# Designing a nanobody against a PadR family transcriptional regulator

How could a binder compete with water for a surface rich in charge? That was the problem posed by this site on a PadR family transcriptional regulator from Actinomycetes, where acidic side chains and arginines lay among scattered hydrophobic groups. Any polar group that the binder covered would give up water and need a partner in return.

The target sequence was: MSQDIPVTGYAILGLLTFGDELTGYEIKQRADVTLRFYWVSPAMSQIYTELRRLADHGLVRADSRADGGRDVTTYAITAAGEDALRSWMDETPAGFPVLKHTVLLRLLVGHATEPQQSRRMLHDYLIELDQALHDLSEVRESLRGADGHGQPFRFPSLVADWGLDHFAAEARHARRALESLAETDSETDSETDSETGGGGGRAAE

The starting nanobody was: QLQLVESGGGLVQAGGSMRLSCAASRNVGAFWRGWHRQAPGKQRELVAKIIGDGATYADSVKGRFTISRDNTKNTVYLQMNSLKVEDTAVYYCAARFFLLTGSYWGQGTQVTVSS

Folding the sequences together gives this model.
Amino acid sequence: MSQDIPVTGYAILGLLTFGDELTGYEIKQRADVTLRFYWVSPAMSQIYTELRRLADHGLVRADSRADGGRDVTTYAITAAGEDALRSWMDETPAGFPVLKHTVLLRLLVGHATEPQQSRRMLHDYLIELDQALHDLSEVRESLRGADGHGQPFRFPSLVADWGLDHFAAEARHARRALESLAETDSETDSETDSETGGGGGRAAE
Amino acid sequence: QLQLVESGGGLVQAGGSMRLSCAASRNVGAFWRGWHRQAPGKQRELVAKIIGDGATYADSVKGRFTISRDNTKNTVYLQMNSLKVEDTAVYYCAARFFLLTGSYWGQGTQVTVSS
Repeated sequence: MSQDIPVTGYAILGLLTFGDELTGYEIKQRADVTLRFYWVSPAMSQIYTELRRLADHGLVRADSRADGGRDVTTYAITAAGEDALRSWMDETPAGFPVLKHTVLLRLLVGHATEPQQSRRMLHDYLIELDQALHDLSEVRESLRGADGHGQPFRFPSLVADWGLDHFAAEARHARRALESLAETDSETDSETDSETGGGGGRAAE
Repeated sequence: QLQLVESGGGLVQAGGSMRLSCAASRNVGAFWRGWHRQAPGKQRELVAKIIGDGATYADSVKGRFTISRDNTKNTVYLQMNSLKVEDTAVYYCAARFFLLTGSYWGQGTQVTVSS
């Protein structure tokens, strides 16, 4: 396709392939319960920017109605939009994911901060992982009944199952790292006098 | 702003048939559509649902009721055969968009089955 549609535009097209008409806000809600776990849920301003671009290229249809003195616009994918998405998926390599994992980045250089800070970061991450597991489990459950072979939710369910396994593995890794830091800190603390003040040093990884 | 409008209710004799319709104000796709009912003094209960082409029924109506959809009209139907007095209730249609929270409900239509 010679059109210059960014990946975010194709992601939004993908959210519109389920046969419904959605407002920009509803597209955001869907992104929050899907794309958020695997990629990014775009900001509202970016969603509207991309919807405008997609409509200008004829890839989505926008229908506007007056509602209490304010326009309400819904969007649906067009046949051209379905073709463009298919062509993009067929012709563009998915590429190997670039992992921008800030917790791992900060853990990698954890020697630059105090051990308590790294433990707090990992504990906070575990809380976020527990919330992600809960939220994605509810999403996965909502797909039951139509998630089998040839059913409309087969691929969303496959991805949700993958995501659940991923977050569970992340939690196992974070717990292991936390345990490792606790052992190292105990050895370092026992070798160091309990004197306070600016003499305190960071524990090595 | 999804509006659901039920029609087709009314009075029918036991053993009779009736078809309820539920029109949606915009396309909800091949997602969850369903019928619930609430008899006087009872809790609202799921009667039938359809997700894609897959239909599911409450045990009390299996073999007698059929849910279907016409995507060209954004409408789902509930065909009710071999009606019993126990089927008397207000019938509500409902819809959910794929992977959005919350349900949308119609205002309900009364079905009264007389003996």

All structures and binding outcomes here came from a model's predictions, and none was measured in an experiment. Each mutant was made from, and compared with, the best design so far, which I'll call the template. Numbering runs sequentially along each chain, not by an antibody scheme, and residues are the nanobody's unless I assign them to the target.

1. The sequence containing R26N+F98Y+L100F was predicted to bind far more loosely than the starting template. In CDR1, R26 had formed a salt bridge with target E26. In CDR3, F98 had nestled among target F18, L143, F153 and P156, and L100 had rested on target E26, Q29 and R30. The mutant could not be placed reliably, so the responsible mutation remained unknown.

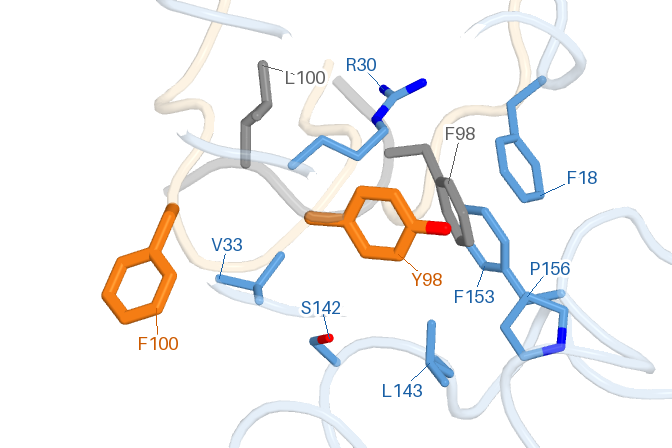
F98Y and L100F near target F18, R30, L143 and F153, with old side chains gray, new ones orange and target residues blue. The close-ups each come from a single predicted structure, whose polar contacts are dashed; a bond that most other predictions lack is treated as absent in the text.

2. Mutant N27D+F98Y had lower predicted affinity than the template. N27 had hydrogen-bonded to the backbone of target G19, beside two acidic residues. No dependable pose emerged, but aspartate might have been repelled there, and tyrosine's hydroxyl might have sat poorly in largely hydrophobic surroundings.

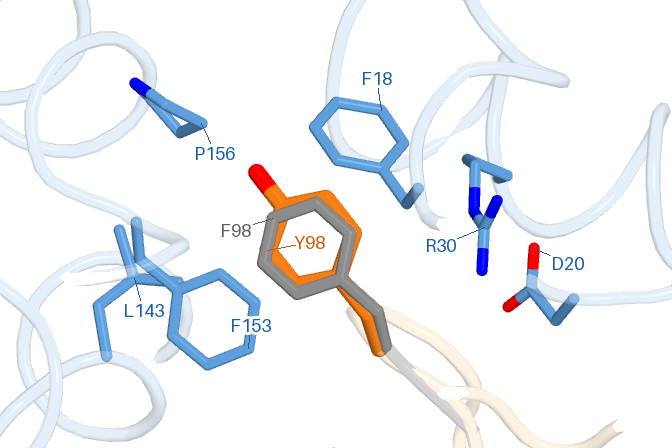
F98Y with target F18, R30, L143 and F153.

3. V28R+A30W+F31T greatly reduced modelled target engagement. V28 and A30 had made little contact, whereas F31 had leaned on target F18 and F153. Losing that ring or crowding CDR1 could have hurt, though the pose was too uncertain to tell.

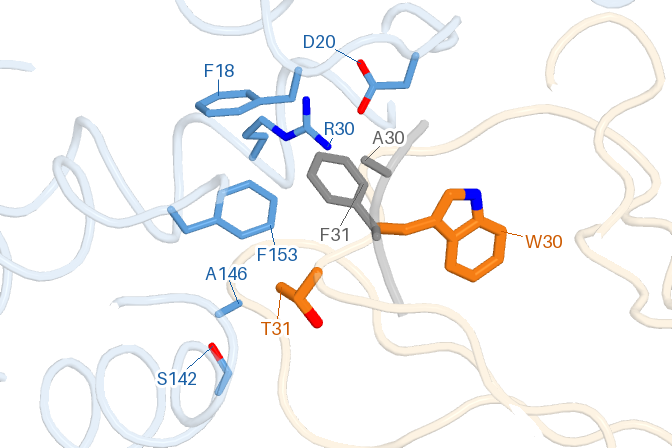
F31T and A30W with target F18, D20, R30 and F153.

4. With I51Y+F97R+L99W, the nanobody was expected to bind more loosely. I51, in CDR2, had touched target A146 and F153, F97 had met target D20 and L22, and L99 had met target T34 and L143. Added bulk or charge may have spoiled this packing, but there was no trustworthy pose to inspect. The starting design remained the template.

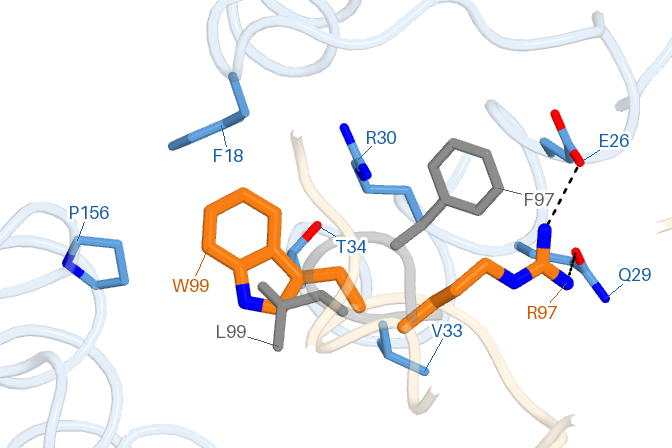
L99W and F97R with target E26, R30, V33 and T34.

5. Mutant G29A+A30S+L100H had higher computed affinity and became the template. The pose shifted, and the backbones of A29 and S30 both hydrogen-bonded to target D20. Where alanine had lacked a steady partner, S30 also bonded to target D20 and R30 through its hydroxyl and touched target F153. Position 100 moved to target E138, while F97 gained contact with target R30. A small hydroxyl plausibly suited the space between opposite charges, though its effect was not isolated.

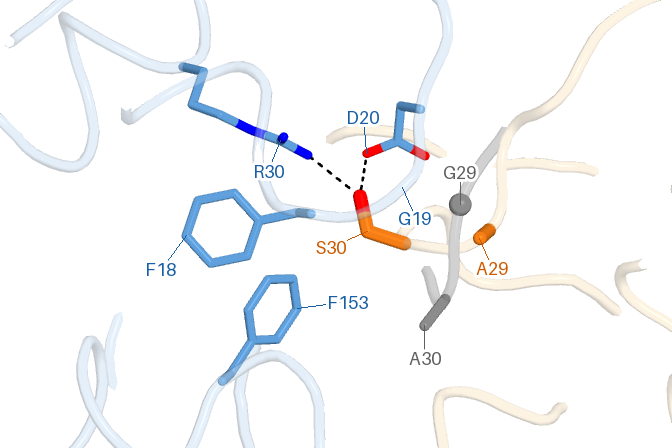
A30S and G29A with target G19, D20, R30 and F153, the old binder overlaid on the new pose.

6. V28I+A29K+W32R improved predicted engagement, and all three mutations were carried forward. Contacts at positions 28 and 29 stayed the same. W32 had hydrogen-bonded to the backbone of target S142 and rested against target R144, whereas R32 bonded to the backbones of both. Arginine's several donors may have suited those carbonyls. I51 also gained contact with target G145, and F97 with target L22.

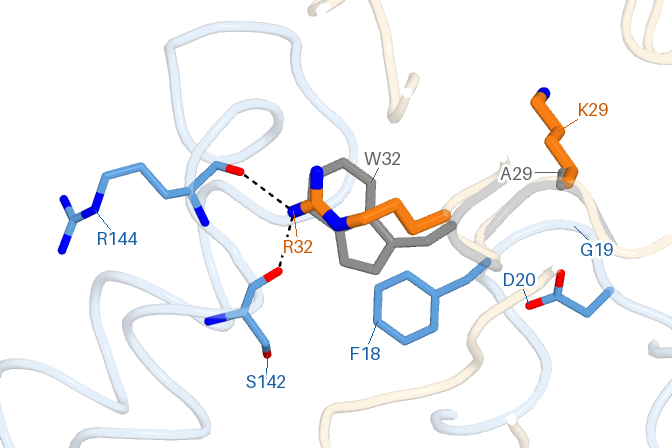
A29K and W32R with target G19, D20, S142 and R144.

7. The sequence containing R26Y+I51S+F98Q was predicted to bind much more loosely. It gave up the charge paired with target E26, along with hydrophobic side chains that had met target A146 and F153 from position 51 and target V33 and L143 from position 98. Any of these losses could have mattered, and the model found no convincing placement.

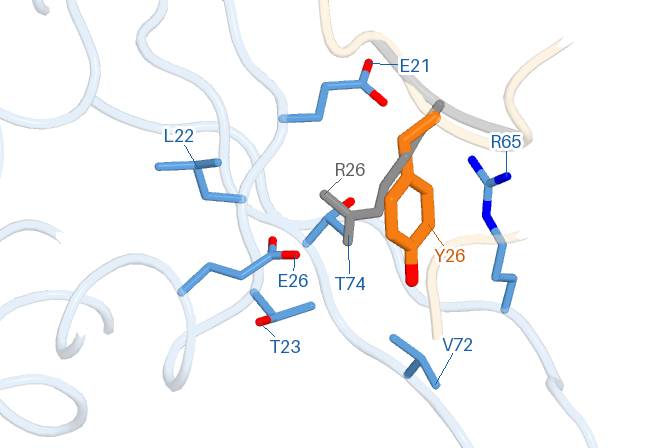
R26Y with target E21, E26 and T74, the mutant overlaid on the earlier design's pose.

8. Mutant F31A+H100R had far lower modelled affinity than the template. H100 by then had no steady contact, and arginine gained a salt bridge to target E26 and a hydrogen bond to target Q29. But alanine lost F31's packing against target D20 and L22, and D53 lost its hydrogen bonds to target Q151. The losses apparently outweighed the new ion pair.

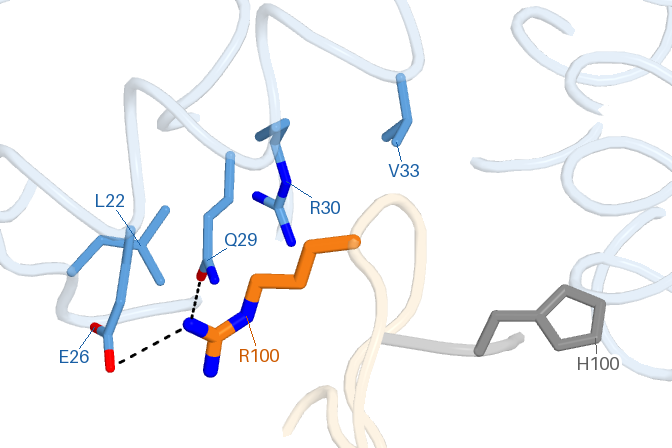
H100R with target E26, Q29 and R30, the old binder overlaid on the new pose.

9. N27R+L99Y improved computed engagement, giving a new template. R27 kept the backbone pairing with target E21 and added a salt bridge to it, although it lost the bond to target G19 and approached the like charge of target R61. L99 had touched only target E138, while tyrosine spread across target E138, V139 and S142. Either the charge pairing or the broader packing could have helped.

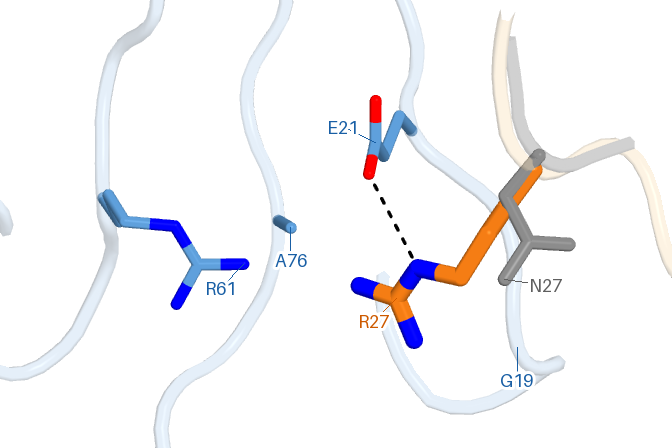
N27R with target G19, E21, R61 and A76.

10. The nanobody carrying R26Y+F97S+T101Y was expected to bind far more loosely. Y26 hydrogen-bonded to target E26 but lacked arginine's salt bridge and its bond to the backbone of target E21. Serine lost all of F97's packing against target L22, E26, Q29 and R30, and Y101, replacing a threonine that had grazed target Q29, found no lasting partner.

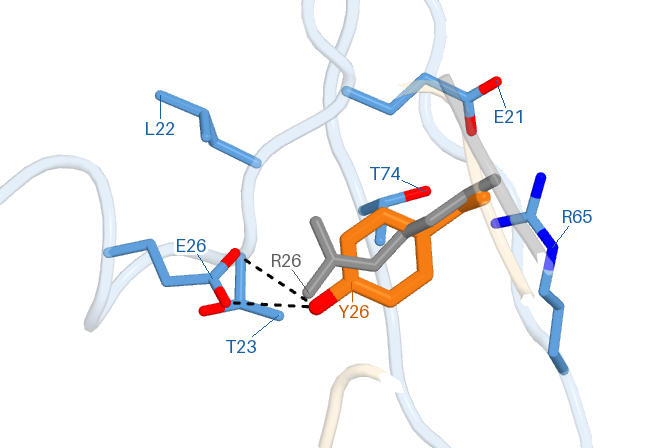
R26Y with target E21, E26, R65 and T74.

11. Mutant F98L had higher predicted affinity and became the template. Leucine kept the contacts with target Q29 and V33 but dropped target R30, and F97 lost its contact with target Q29. This single mutation earned the credit, although the contacts did not explain why. Perhaps a smaller hydrophobic group fitted more easily against the helix.

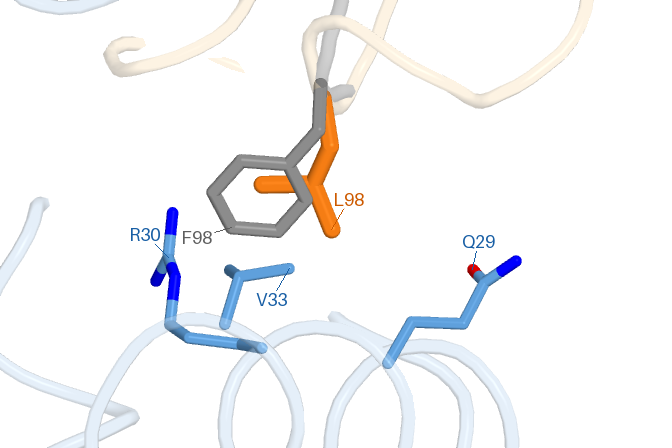
F98L with target Q29, R30 and V33.

12. R26Y+D53S+F97I sharply reduced modelled engagement relative to the template. S53 preserved hydrogen bonding to target Q151 and added a backbone bond to target G145. I97 exchanged contact with target L22 for target Q29, and Y26 again forfeited the salt bridge to target E26. The missing charge was a likely contributor, but was not tested alone.

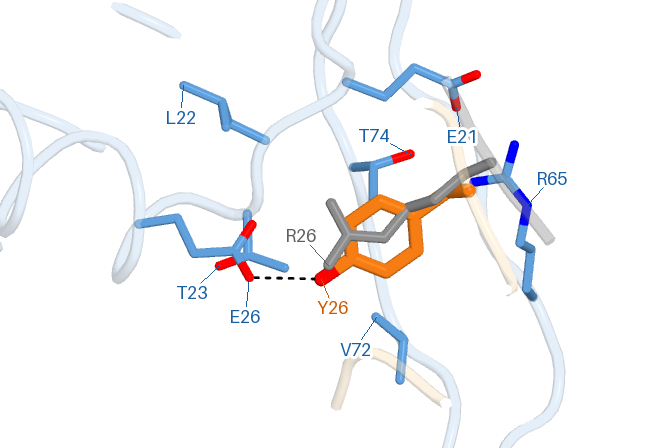
R26Y with target E21, E26, V72 and T74.

13. The sequence containing I28A+F97Y was predicted to bind more loosely. Position 28 only brushed the target before and after. Y97 retained the packing against target L22, E26 and R30 and added hydrogen bonds to the last two, so the contacts offered no clear explanation. Stripping water from the hydroxyl may have cost more than those bonds returned.

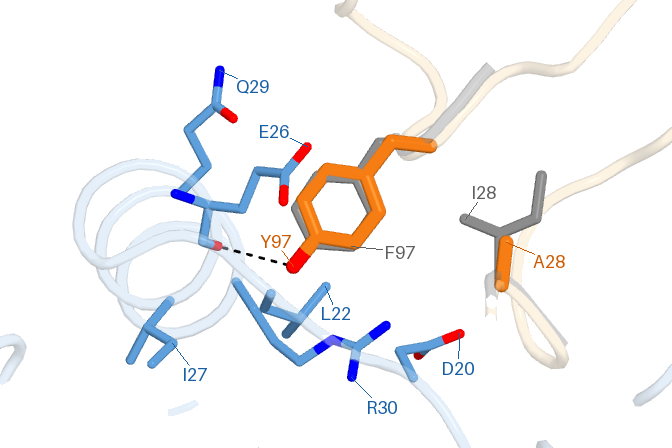
F97Y and I28A with target D20, L22, E26 and R30.

14. Mutant R27N+F97L+L98G had lower computed affinity than the template. N27 kept the backbone pairing with target E21 but lost the salt bridge. L97 no longer reached target L22 or R30, and glycine gave up L98's contacts with target Q29 and V33. Each mutation thinned the interface, so all may have contributed.

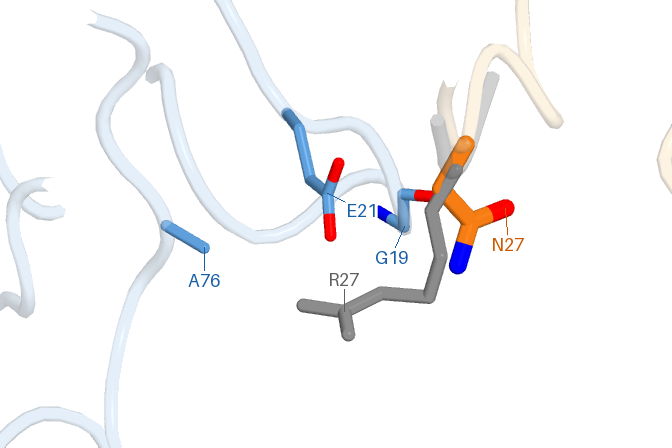
R27N with target G19, E21 and A76.

15. F31M greatly reduced predicted engagement. The phenyl ring had lain against target D20 and L22, whereas methionine merely skimmed target D20. Over in CDR2, D53 lost its hold on target Q151. This suggested that hydrophobicity alone was insufficient, and that the rigid ring helped to seat the nanobody.

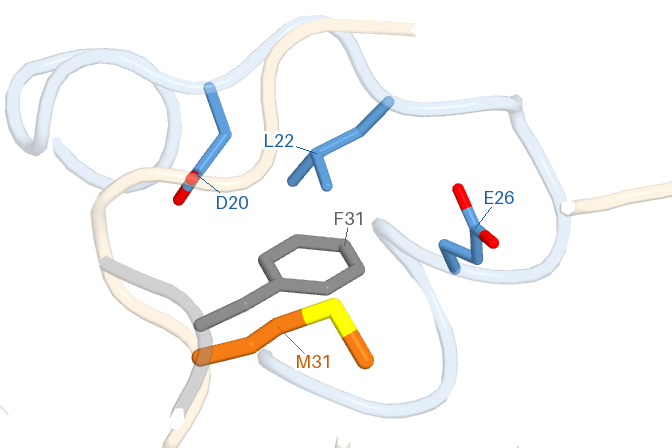
F31M with target D20, L22 and E26.

16. With F97Q+Y99R, the nanobody was expected to bind more loosely. Q97 replaced ring packing with hydrogen bonds to target E26, Q29 and R30. R99 formed salt bridges with target D135 and E138 but lost tyrosine's contact with target S142. These polar bonds, made in competition with water, may not have repaid the lost aromatic packing.

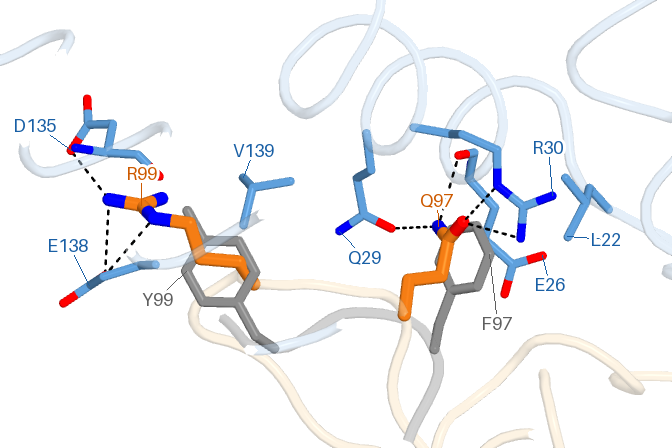
Y99R and F97Q with target E26, Q29, R30, D135 and E138.

The best design overall was mutant 11, predicted to bind far better than the start and with a confidently modelled interface. Relative to the start, it carried N27R+V28I+G29K+A30S+W32R+F98L+L99Y+L100H.

Its sequence was: QLQLVESGGGLVQAGGSMRLSCAASRRIKSFRRGWHRQAPGKQRELVAKIIGDGATYADSVKGRFTISRDNTKNTVYLQMNSLKVEDTAVYYCAARFLYHTGSYWGQGTQVTVSS

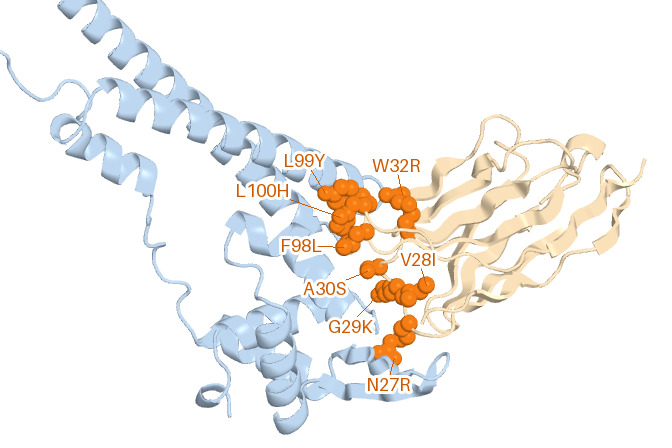
The whole final complex, with the target pale blue, the nanobody pale orange and side chains that differ from the start as orange spheres.

So what did this target want? In CDR1, the predictions favored arginines at 26 and 27, paired with target E26 and E21 respectively, a small hydroxyl at 30 between target D20 and R30, and a hydrogen-bond donor at 32 for the backbone of target S142. In CDR2, they favored keeping hydrophobic I51 against target F153 and polar D53 beside target Q151. For packing, they favored phenylalanines at 31 and 97, both touching target L22, leucine at 98 against target V33, and tyrosine at 99 across target E138, V139 and S142. Only the preferences at 31 and 98 were isolated by single mutations.

The predictions argued against replacing F31 and, less directly, against replacing R26 or F97, since every mutant that did so fared worse. They also argued against trading aromatic packing for extra polar bonds: even on this charged surface, a new salt bridge accompanied better predicted binding only when the rings at 31 and 97 stayed in place.